# Antibody variants against ribosomal protein L7AE

The target is the large-subunit ribosomal protein L7AE from Bacillota: MLDGLKRRNRVVGIKETRKAAEENRLECLIVASDADLRVVGQLKQYCEEKGIPIHMADSMKQLGKAAGIDVGASVVGVLAEQKGN

The starting antibody Fv, with heavy (H:) and light (L:) chains each numbered sequentially, is: VH: EVQLVQSGAEVKKPGESLKISCKGSGYDFWYSFIGWVRQMPGKGLEWMGMIDPGWSKIYYSEKFKVQVTISADKSISTAYLQWSSLKASDTAMYYCARQDQESQDLRIYWGQGTLVTVSS VL: DIVMTQTPLSLSVTPGQPASISCRSSQSLLQSNGKTKLHWYLQKPGQSPQLLIYEVSKRASGVPDRFSGSGSGTDFTLKISRVEAEDVGVYYCMQEGWDWDTFGQGTKVEIK

Backbone model:
Amino acid sequence: MLDGLKRRNRVVGIKETRKAAEENRLECLIVASDADLRVVGQLKQYCEEKGIPIHMADSMKQLGKAAGIDVGASVVGVLAEQKGN
Amino acid sequence: EVQLVQSGAEVKKPGESLKISCKGSGYDFWYSFIGWVRQMPGKGLEWMGMIDPGWSKIYYSEKFKVQVTISADKSISTAYLQWSSLKASDTAMYYCARQDQESQDLRIYWGQGTLVTVSS
Amino acid sequence: DIVMTQTPLSLSVTPGQPASISCRSSQSLLQSNGKTKLHWYLQKPGQSPQLLIYEVSKRASGVPDRFSGSGSGTDFTLKISRVEAEDVGVYYCMQEGWDWDTFGQGTKVEIK
């Protein structure tokens, strides 16, 4: 799952991922296992209710690196591909 | 600098309505949990509930769920605590507290408190 | 719901003596992410509460090293190695859950 994440359309962090979820733009949610439960729990519940697949990463450090950033990430939202052509 | 400024002290009679406020500055209101804590005279701290203003999600302590309404106005970075009909037992100090959503170190900031006195 | 029980409910301490406050939860505070969200607050007379210790043992910014926290599971302790006049007030433990918080009853610390 984390392999190739840098090359996917994605959003990083709670704010942008929550926004993408509300706009029905998420293909899936990736959550770091060491992230704060209060912070990620609401988003996980929302995605579960919407039928958006949820995957776990081992740590915020691993997830941040996989997403191509120099800091840890609590969540990453993988964006759904748009049919444009 | 993060600041939470609460509305001023209130003296009310039983049966009156009341809405007190907690205005934040120095942080992104969208990335906050804003909680409310009651302290009755001479008593300890009681968690009443909190709001996630970004999603307008409100979480209540079971004790307070039907007693008060928690709300927020994102456009002015303000959270509210509201009673439709005050009781003498609502006499207390009320604090708001802000917790950052993204920080992994606990960063919590308290308002100065709003004293509510309900007496006939 | 989680019940947080502090002992003692009050302490009267000679300046310079140590103090120890116990906090017990009705269920384990160890979360699935490996964290324990047990915090300690001090409320000095006439003031808003202030954070002392977070996540069991981590001192908040500006908190003197005479304050230390320890514990795991359901049993937690706040220690003050040498009580000073400025340490008077009411100490609270608090658990932070997913979508709720719970305070202990408080421990009032006074100087003899």

All structures and outcomes here are computed predictions, and none has been confirmed by experiment.

## 1. Methionine at H:101

The first candidate has methionine in place of H:Gln101, a CDR-H3 residue that hydrogen-bonds to target Arg18. The predicted effect is positive, and this becomes the current lead. Methionine rests against Arg18 without the hydrogen bond. Arginine has a nonpolar stem beneath its charged tip, which may suit a flexible, hydrophobic partner.

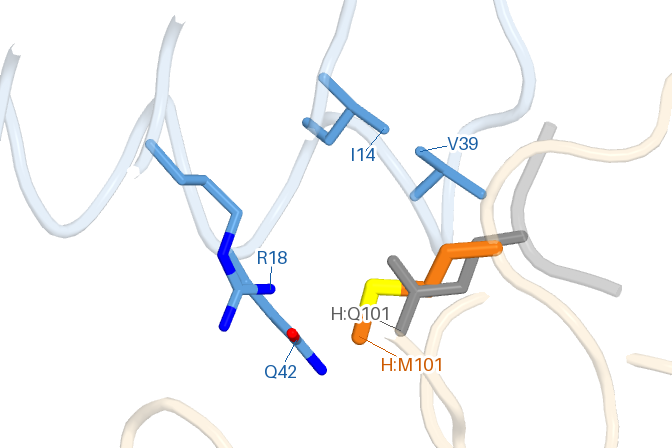
Methionine (orange) in place of H:Gln101 (gray), with target Ile14, Arg18, Val39 and Gln42 in blue. In every panel, a dashed line is a polar contact in that particular model; the text follows the consensus of the predictions, so the two can differ.

## 2. Lysine at L:33

Lysine goes in place of L:Asn33 in CDR-L1, where asparagine touches target Asp34 and Leu37 and hydrogen-bonds to the Ala35 backbone. Predicted affinity decreases sharply, so the current lead stays. The model finds no reliable arrangement for the complex, leaving no contacts to interpret. Possibly lysine is too long to reproduce the backbone bond.

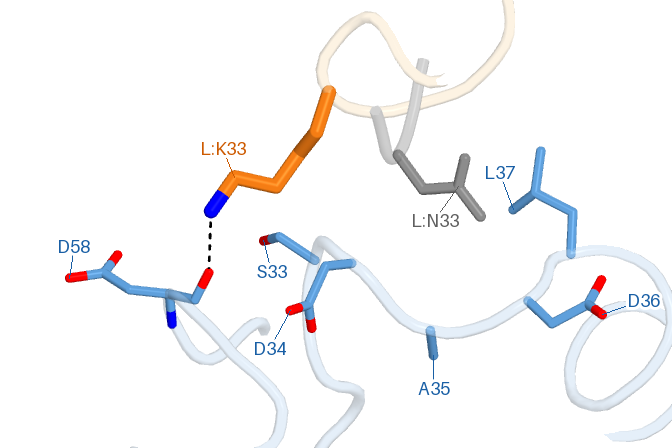
Lysine in place of L:Asn33, with target Ser33 through Leu37 and Asp58.

## 3. Leucine at H:59

In CDR-H2, this candidate carries leucine in place of H:Tyr59, which lies against target Gln42 and hydrogen-bonds to it. It comes out behind in the prediction and is dropped. Leucine only grazes Gln42, and H:Glu102 loses a hydrogen bond to the backbone of target Lys15. The smaller, branched side chain probably lacks the reach and flat face of an aromatic ring.

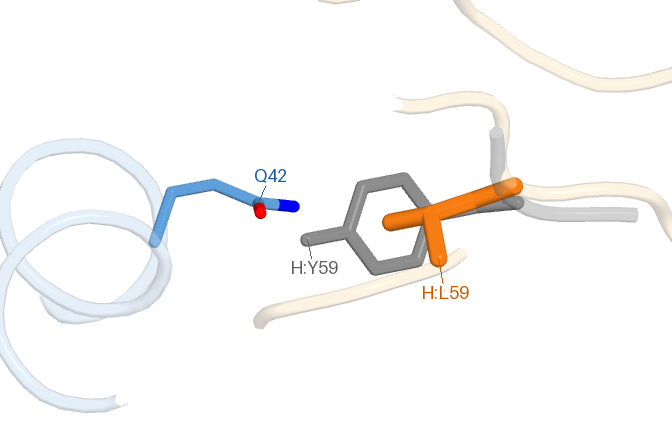
Leucine in place of H:Tyr59, with target Gln42.

## 4. Glutamate at H:31 and aspartate at L:97

Two mutations arrive together: glutamate in place of H:Tyr31 in CDR-H1, and aspartate in place of L:Gly97 in CDR-L3. The tyrosine leans on target Lys15 and Arg18, while the glycine backbone hydrogen-bonds to target Arg38. The pair is computed to be unfavorable and is not kept.

Glutamate forms a salt bridge with Lys15 but gives up Arg18, and aspartate retains the backbone bond. Lost aromatic packing or extra charge in an already acidic CDR-L3 could be responsible.

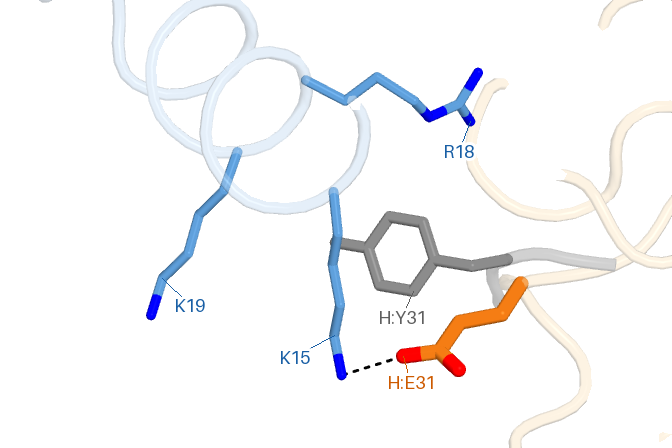
Glutamate in place of H:Tyr31, with target Lys15, Arg18 and Lys19.

## 5. Glutamate at H:99

Next comes glutamate in place of H:Gln99, which hydrogen-bonds to target Arg38 from CDR-H3. By the model, this candidate is less likely to bind than the current lead, so glutamine stays. Glutamate makes a salt bridge to Arg38 but also sits near target Asp36, and H:Tyr31 loses contact with target Arg18. Repulsion between the two acids may outweigh the new attraction.

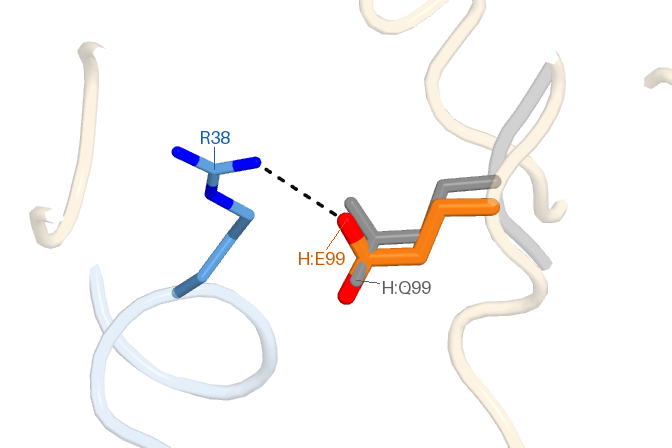
Glutamate in place of H:Gln99, with target Arg38.

## 6. Arginine at L:31 and proline at L:98

This candidate combines arginine in place of L:Gln31 in CDR-L1 with proline in place of L:Trp98 in CDR-L3. Both original residues touch target Leu37, and the tryptophan backbone hydrogen-bonds to target Arg38. The predicted effect is strongly negative, and both mutations are discarded.

No trustworthy pose emerges. Proline restricts the backbone and lacks an amide hydrogen, while arginine brings charge toward a hydrophobic leucine, so either might disrupt the site.

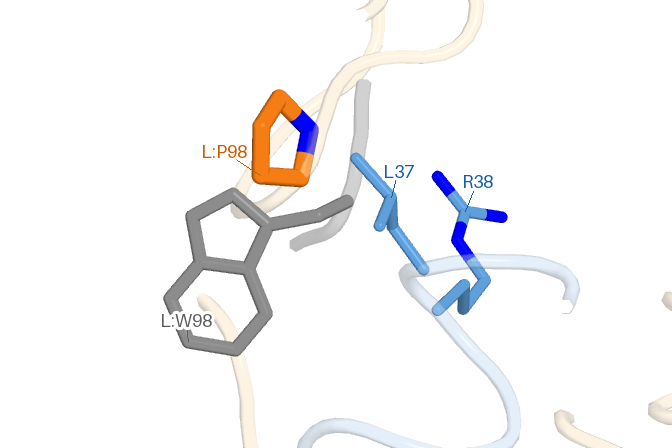
Proline in place of L:Trp98, with the variant superimposed on the earlier design's pose beside target Leu37 and Arg38.

## 7. Isoleucine at H:101

Here isoleucine stands in place of H:Met101, the CDR-H3 residue resting on target Arg18. Predicted affinity decreases, and methionine is retained. Isoleucine also touches Arg18, so the contacts do not explain the difference. Hydrophobicity alone appears insufficient, and methionine's unbranched shape may matter.

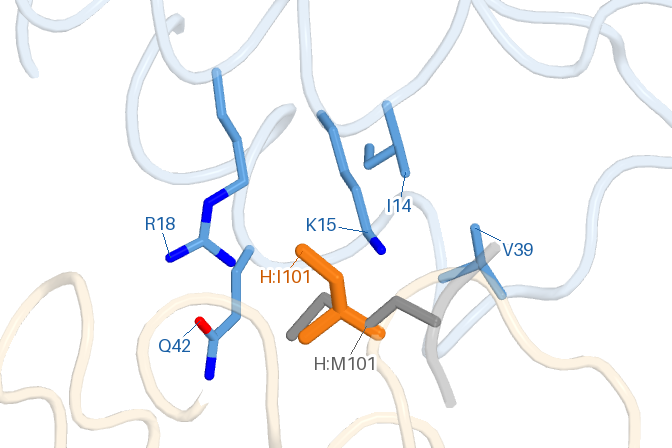
Isoleucine in place of H:Met101, with target Ile14, Lys15, Arg18, Val39 and Gln42.

## 8. Serine at L:101

The mutation is serine in place of L:Asp101, whose side chain forms a salt bridge from CDR-L3 to target Arg38. It is computed to be unfavorable, leaving the current lead unchanged. Serine still hydrogen-bonds to Arg38, but a neutral hydroxyl probably compensates the arginine's charge less well than a carboxylate does.

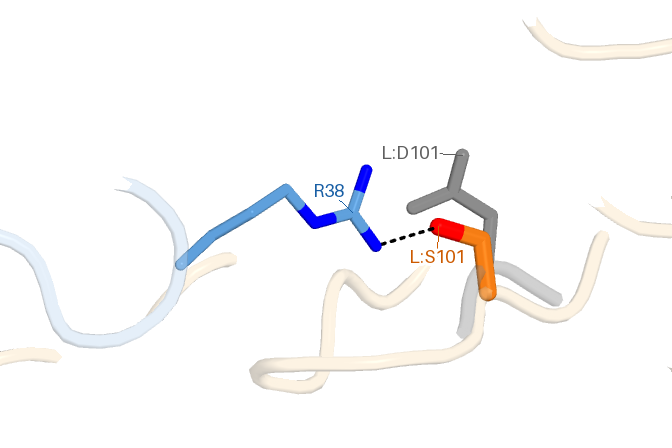
Serine in place of L:Asp101, with target Arg38.

## 9. Aspartate at H:30

CDR-H1 receives aspartate in place of H:Trp30, which only brushes target Arg18. The candidate comes out ahead in the prediction and becomes the current lead. Aspartate makes equally little contact with Arg18, and H:Glu102 stops touching target Ile14, so direct contacts offer no explanation. One possibility is longer-range attraction to the positive patch formed by target Lys15, Arg18 and Lys19.

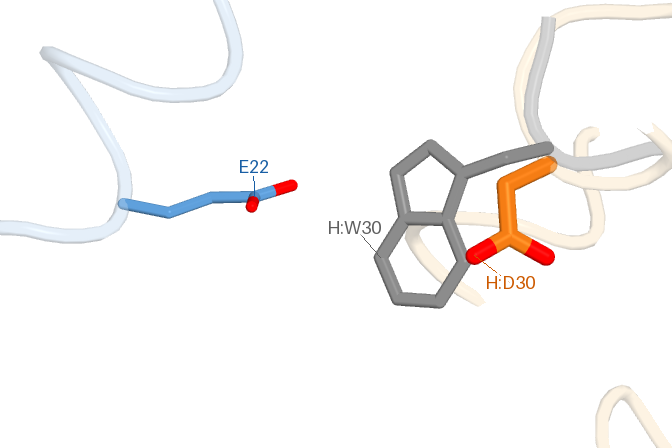
Aspartate in place of H:Trp30, with target Glu22.

## 10. Threonine at H:52 and aspartate at L:96

Threonine in place of H:Asp52 in CDR-H2 accompanies aspartate in place of L:Glu96 in CDR-L3. H:Asp52 forms a salt bridge with target Arg18, while L:Glu96 lies against target Arg38 and pairs with its charge, close to target Asp36. Predicted affinity decreases greatly, and neither mutation is kept.

Both salt bridges disappear. Threonine instead touches and hydrogen-bonds to target Gln42, and the new aspartate holds Arg38 only through its own backbone. Contacts shift elsewhere too: H:Gly54 gains a backbone bond to Arg18, while H:Trp55 loses target Glu22. The missing charge pairs are a likely cause, though their shares cannot be separated.

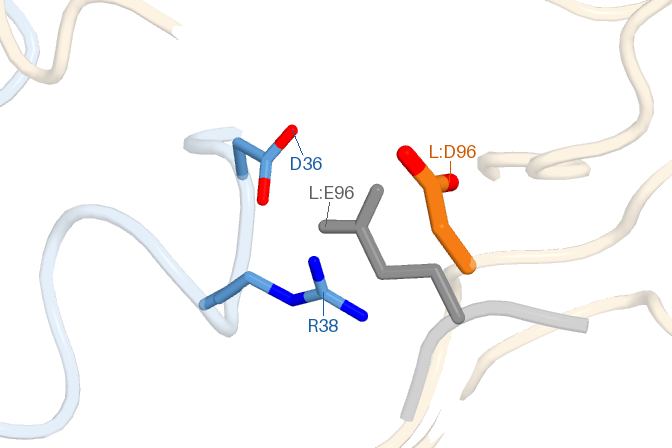
Aspartate in place of L:Glu96, with target Asp36 and Arg38.

## 11. Isoleucine at L:31 and tryptophan at L:97

The light chain takes isoleucine in place of L:Gln31, which touches target Leu37, and tryptophan in place of L:Gly97, whose backbone bonds to target Arg38. This candidate falls far behind in the prediction and is set aside.

Isoleucine finds no consistent partner, while tryptophan keeps the backbone bond. L:Asn33 loses target Asp34, although H:Glu102 gains contact with target Ile14. A loosened CDR-L1, added bulk in CDR-L3, or both could account for the result.

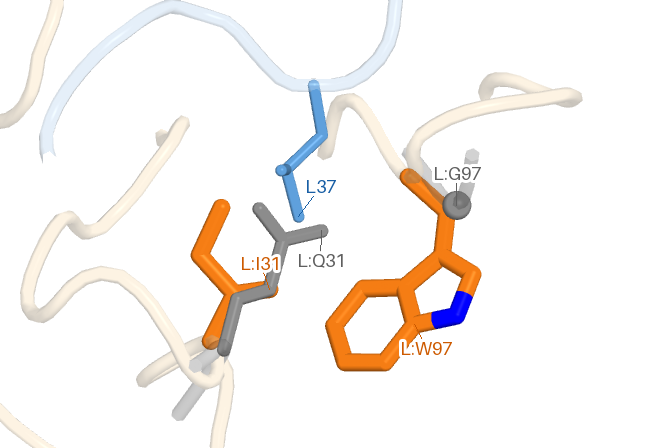
Tryptophan in place of L:Gly97 and isoleucine in place of L:Gln31, with target Leu37.

## 12. Tyrosine at L:33

Tyrosine is tried in place of L:Asn33, which contacts target Asp34, Leu37 and the Ala35 backbone. By the model, the candidate is much less likely to bind, so asparagine remains. The ring still touches Asp34 and Leu37, but the hydrogen bond to Ala35 is gone. L:Gln31 also loses Leu37, and H:Glu102 trades target Lys15 for Ile14. Extra bulk seems a poor substitute for a well-placed polar group.

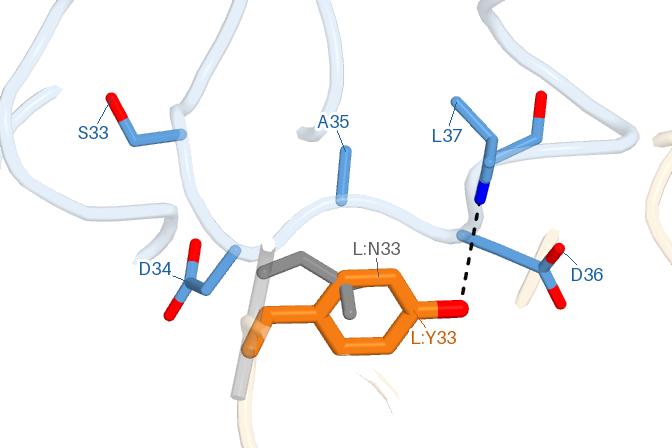
Tyrosine in place of L:Asn33, with target Ser33 through Leu37.

## 13. Glutamine at H:102 and methionine at L:37

This pair is glutamine in place of H:Glu102, which touches target Lys15 from CDR-H3, and methionine in place of L:Lys37, which forms a salt bridge from CDR-L1 to target Asp36. The predicted effect is roughly neutral, and the current lead stays.

Glutamine still touches Lys15, whereas methionine scarcely reaches Asp36. H:Met101 gains contact with target Ile14, and H:Gln104 hydrogen-bonds to the backbone of target Gly72. These gains may offset the lost salt bridge, or the bridge may contribute little.

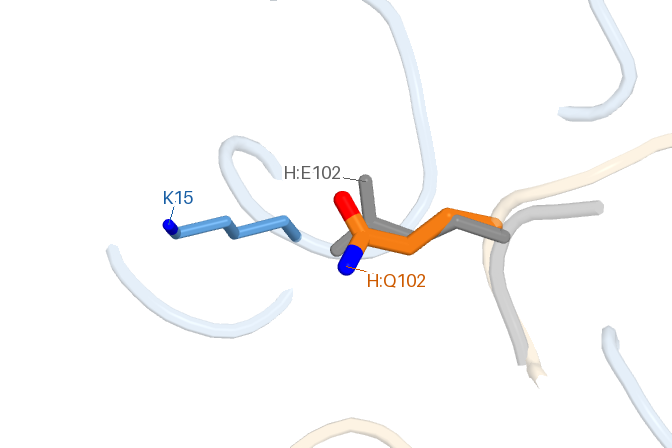
Glutamine in place of H:Glu102, with target Lys15.

## 14. Arginine at H:59 and histidine at L:33

Arginine in place of H:Tyr59 is paired with histidine in place of L:Asn33. In the current lead, the tyrosine rests on target Gln42 and hydrogen-bonds to it and Gln45, while the asparagine holds target Asp34, Ala35 and Leu37. The combination is computed to be unfavorable and is dropped.

Arginine makes no lasting contact, and histidine keeps only Asp34. Nearby, H:Lys57 gains contact with Gln42 as H:Phe33 loses it. Both mutated sites lose interactions, so either could contribute.

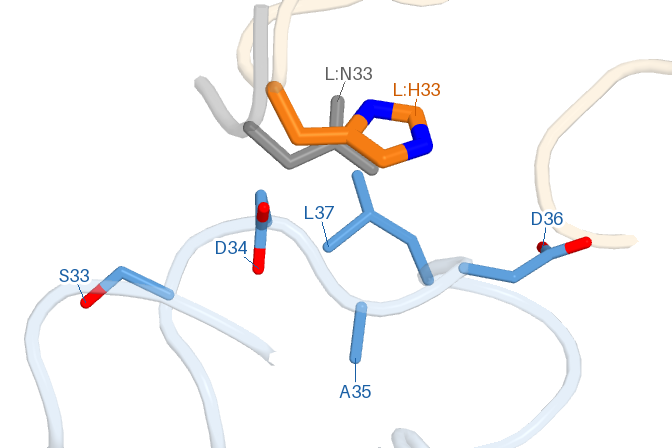
Histidine in place of L:Asn33, with target Ser33 through Leu37.

## 15. Phenylalanine at H:59 and leucine at L:98

Phenylalanine in place of H:Tyr59 comes with leucine in place of L:Trp98. The tyrosine engages target Gln42 and Gln45. The tryptophan touches target Leu37 and Gly41, hydrogen-bonds to the Leu37 backbone, and bonds to target Arg38 through its own backbone. Predicted affinity increases, and both mutations enter the current lead.

Phenylalanine stays against Gln42 without hydrogen bonds, and leucine preserves the Leu37 packing and the bond to Arg38. H:Met101 gains target Ile14, while H:Phe33 loses Gln42. Alongside candidate 3, this suggests that the ring at H:59 matters more than the hydroxyl, although neither mutation can be credited alone.

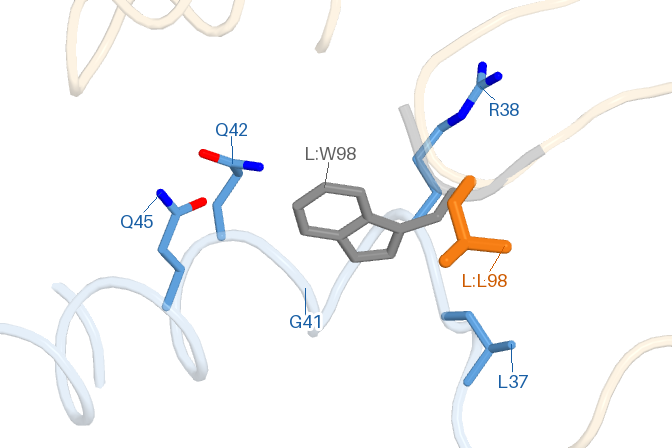
Leucine in place of L:Trp98, with target Leu37, Arg38, Gly41, Gln42 and Gln45.

## 16. Arginine at L:33

This candidate has arginine in place of L:Asn33, the partner of target Asp34, Leu37 and the Ala35 backbone. The mutation is computed to be highly unfavorable and is not carried forward. Arginine touches only Asp34, while L:Gln31 loses Leu37 and H:Met101 loses target Ile14. As with the other larger residues tried here, the likely problem is a poor fit where a short amide can bond to the backbone.

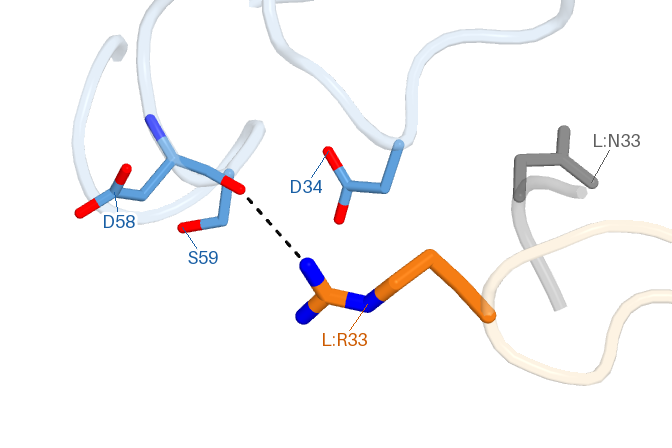
Arginine in place of L:Asn33, with the old binder superimposed on the new pose beside target Asp34, Asp58 and Ser59.

## 17. Valine at H:55 and glutamate at L:97

Valine in place of H:Trp55 is combined with glutamate in place of L:Gly97. The CDR-H2 tryptophan spans target Arg18, Glu22, Gln42, Leu43 and Tyr46 and hydrogen-bonds to Glu22, while the glycine backbone bonds to target Arg38. The predicted effect is negative, so the current lead stands.

Valine merely skims Arg18 and Glu22, glutamate keeps the backbone bond, and H:Met101 loses target Ile14. Removing a ring that bridges two helices is a plausible cause, but the added acid may also contribute.

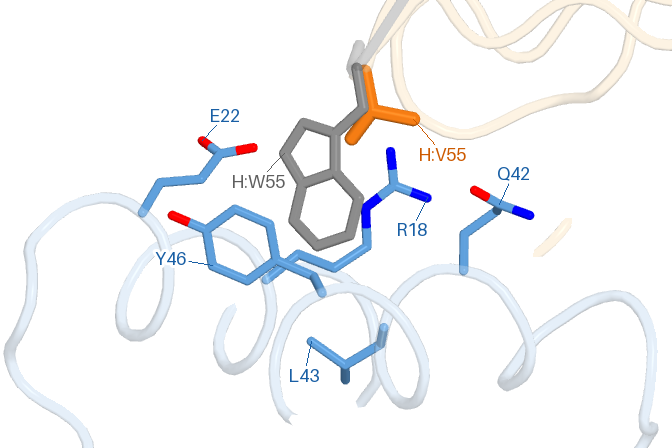
Valine in place of H:Trp55, with target Arg18, Glu22, Gln42, Leu43 and Tyr46.

## What the predictions favor

The best design overall is candidate 15: VH: EVQLVQSGAEVKKPGESLKISCKGSGYDFDYSFIGWVRQMPGKGLEWMGMIDPGWSKIFYSEKFKVQVTISADKSISTAYLQWSSLKASDTAMYYCARQDMESQDLRIYWGQGTLVTVSS VL: DIVMTQTPLSLSVTPGQPASISCRSSQSLLQSNGKTKLHWYLQKPGQSPQLLIYEVSKRASGVPDRFSGSGSGTDFTLKISRVEAEDVGVYYCMQEGLDWDTFGQGTKVEIK

It differs from the start by H:Asp30, H:Phe59, H:Met101 and L:Leu98. It comes out far ahead of the start in the prediction, with moderate confidence in its modelled interface.

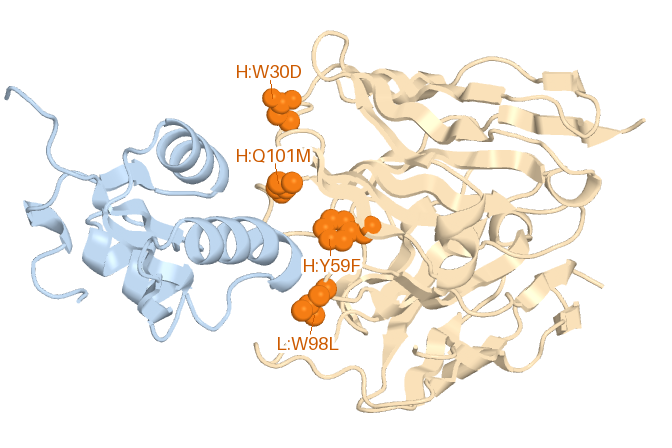
The whole final complex, with the target pale blue, the binder pale orange and side chains that differ from the start as orange spheres.

The predictions favor a binder that surrounds target Arg38. L:Glu96 and L:Asp101 supply negative charge, H:Gln99 and the CDR-L3 backbone supply hydrogen bonds, and H:Phe33 and H:Met50 provide packing. More acid is not automatically better: H:99, near target Asp36, does better as a neutral amide. Glycine is the safest choice at L:97, though its replacements all come paired with other mutations.

Along the target's helices, the model favors flexible, hydrophobic methionine at H:101 and an aromatic ring at H:59, with aspartate preferred to tryptophan at the peripheral H:30. Paired mutations give more tentative support for keeping the rings of H:Tyr31 and H:Trp55 and the salt bridge from H:Asp52 to target Arg18.

At the target's Asp34 to Leu37 stretch, L:Gln31 and L:Leu98 cover the leucine, and the clearest predicted preference is for the short amide of L:Asn33 against the Ala35 backbone. Long or bulky side chains at L:33 are best avoided, even positive ones that look like natural partners for the target's nearby aspartates.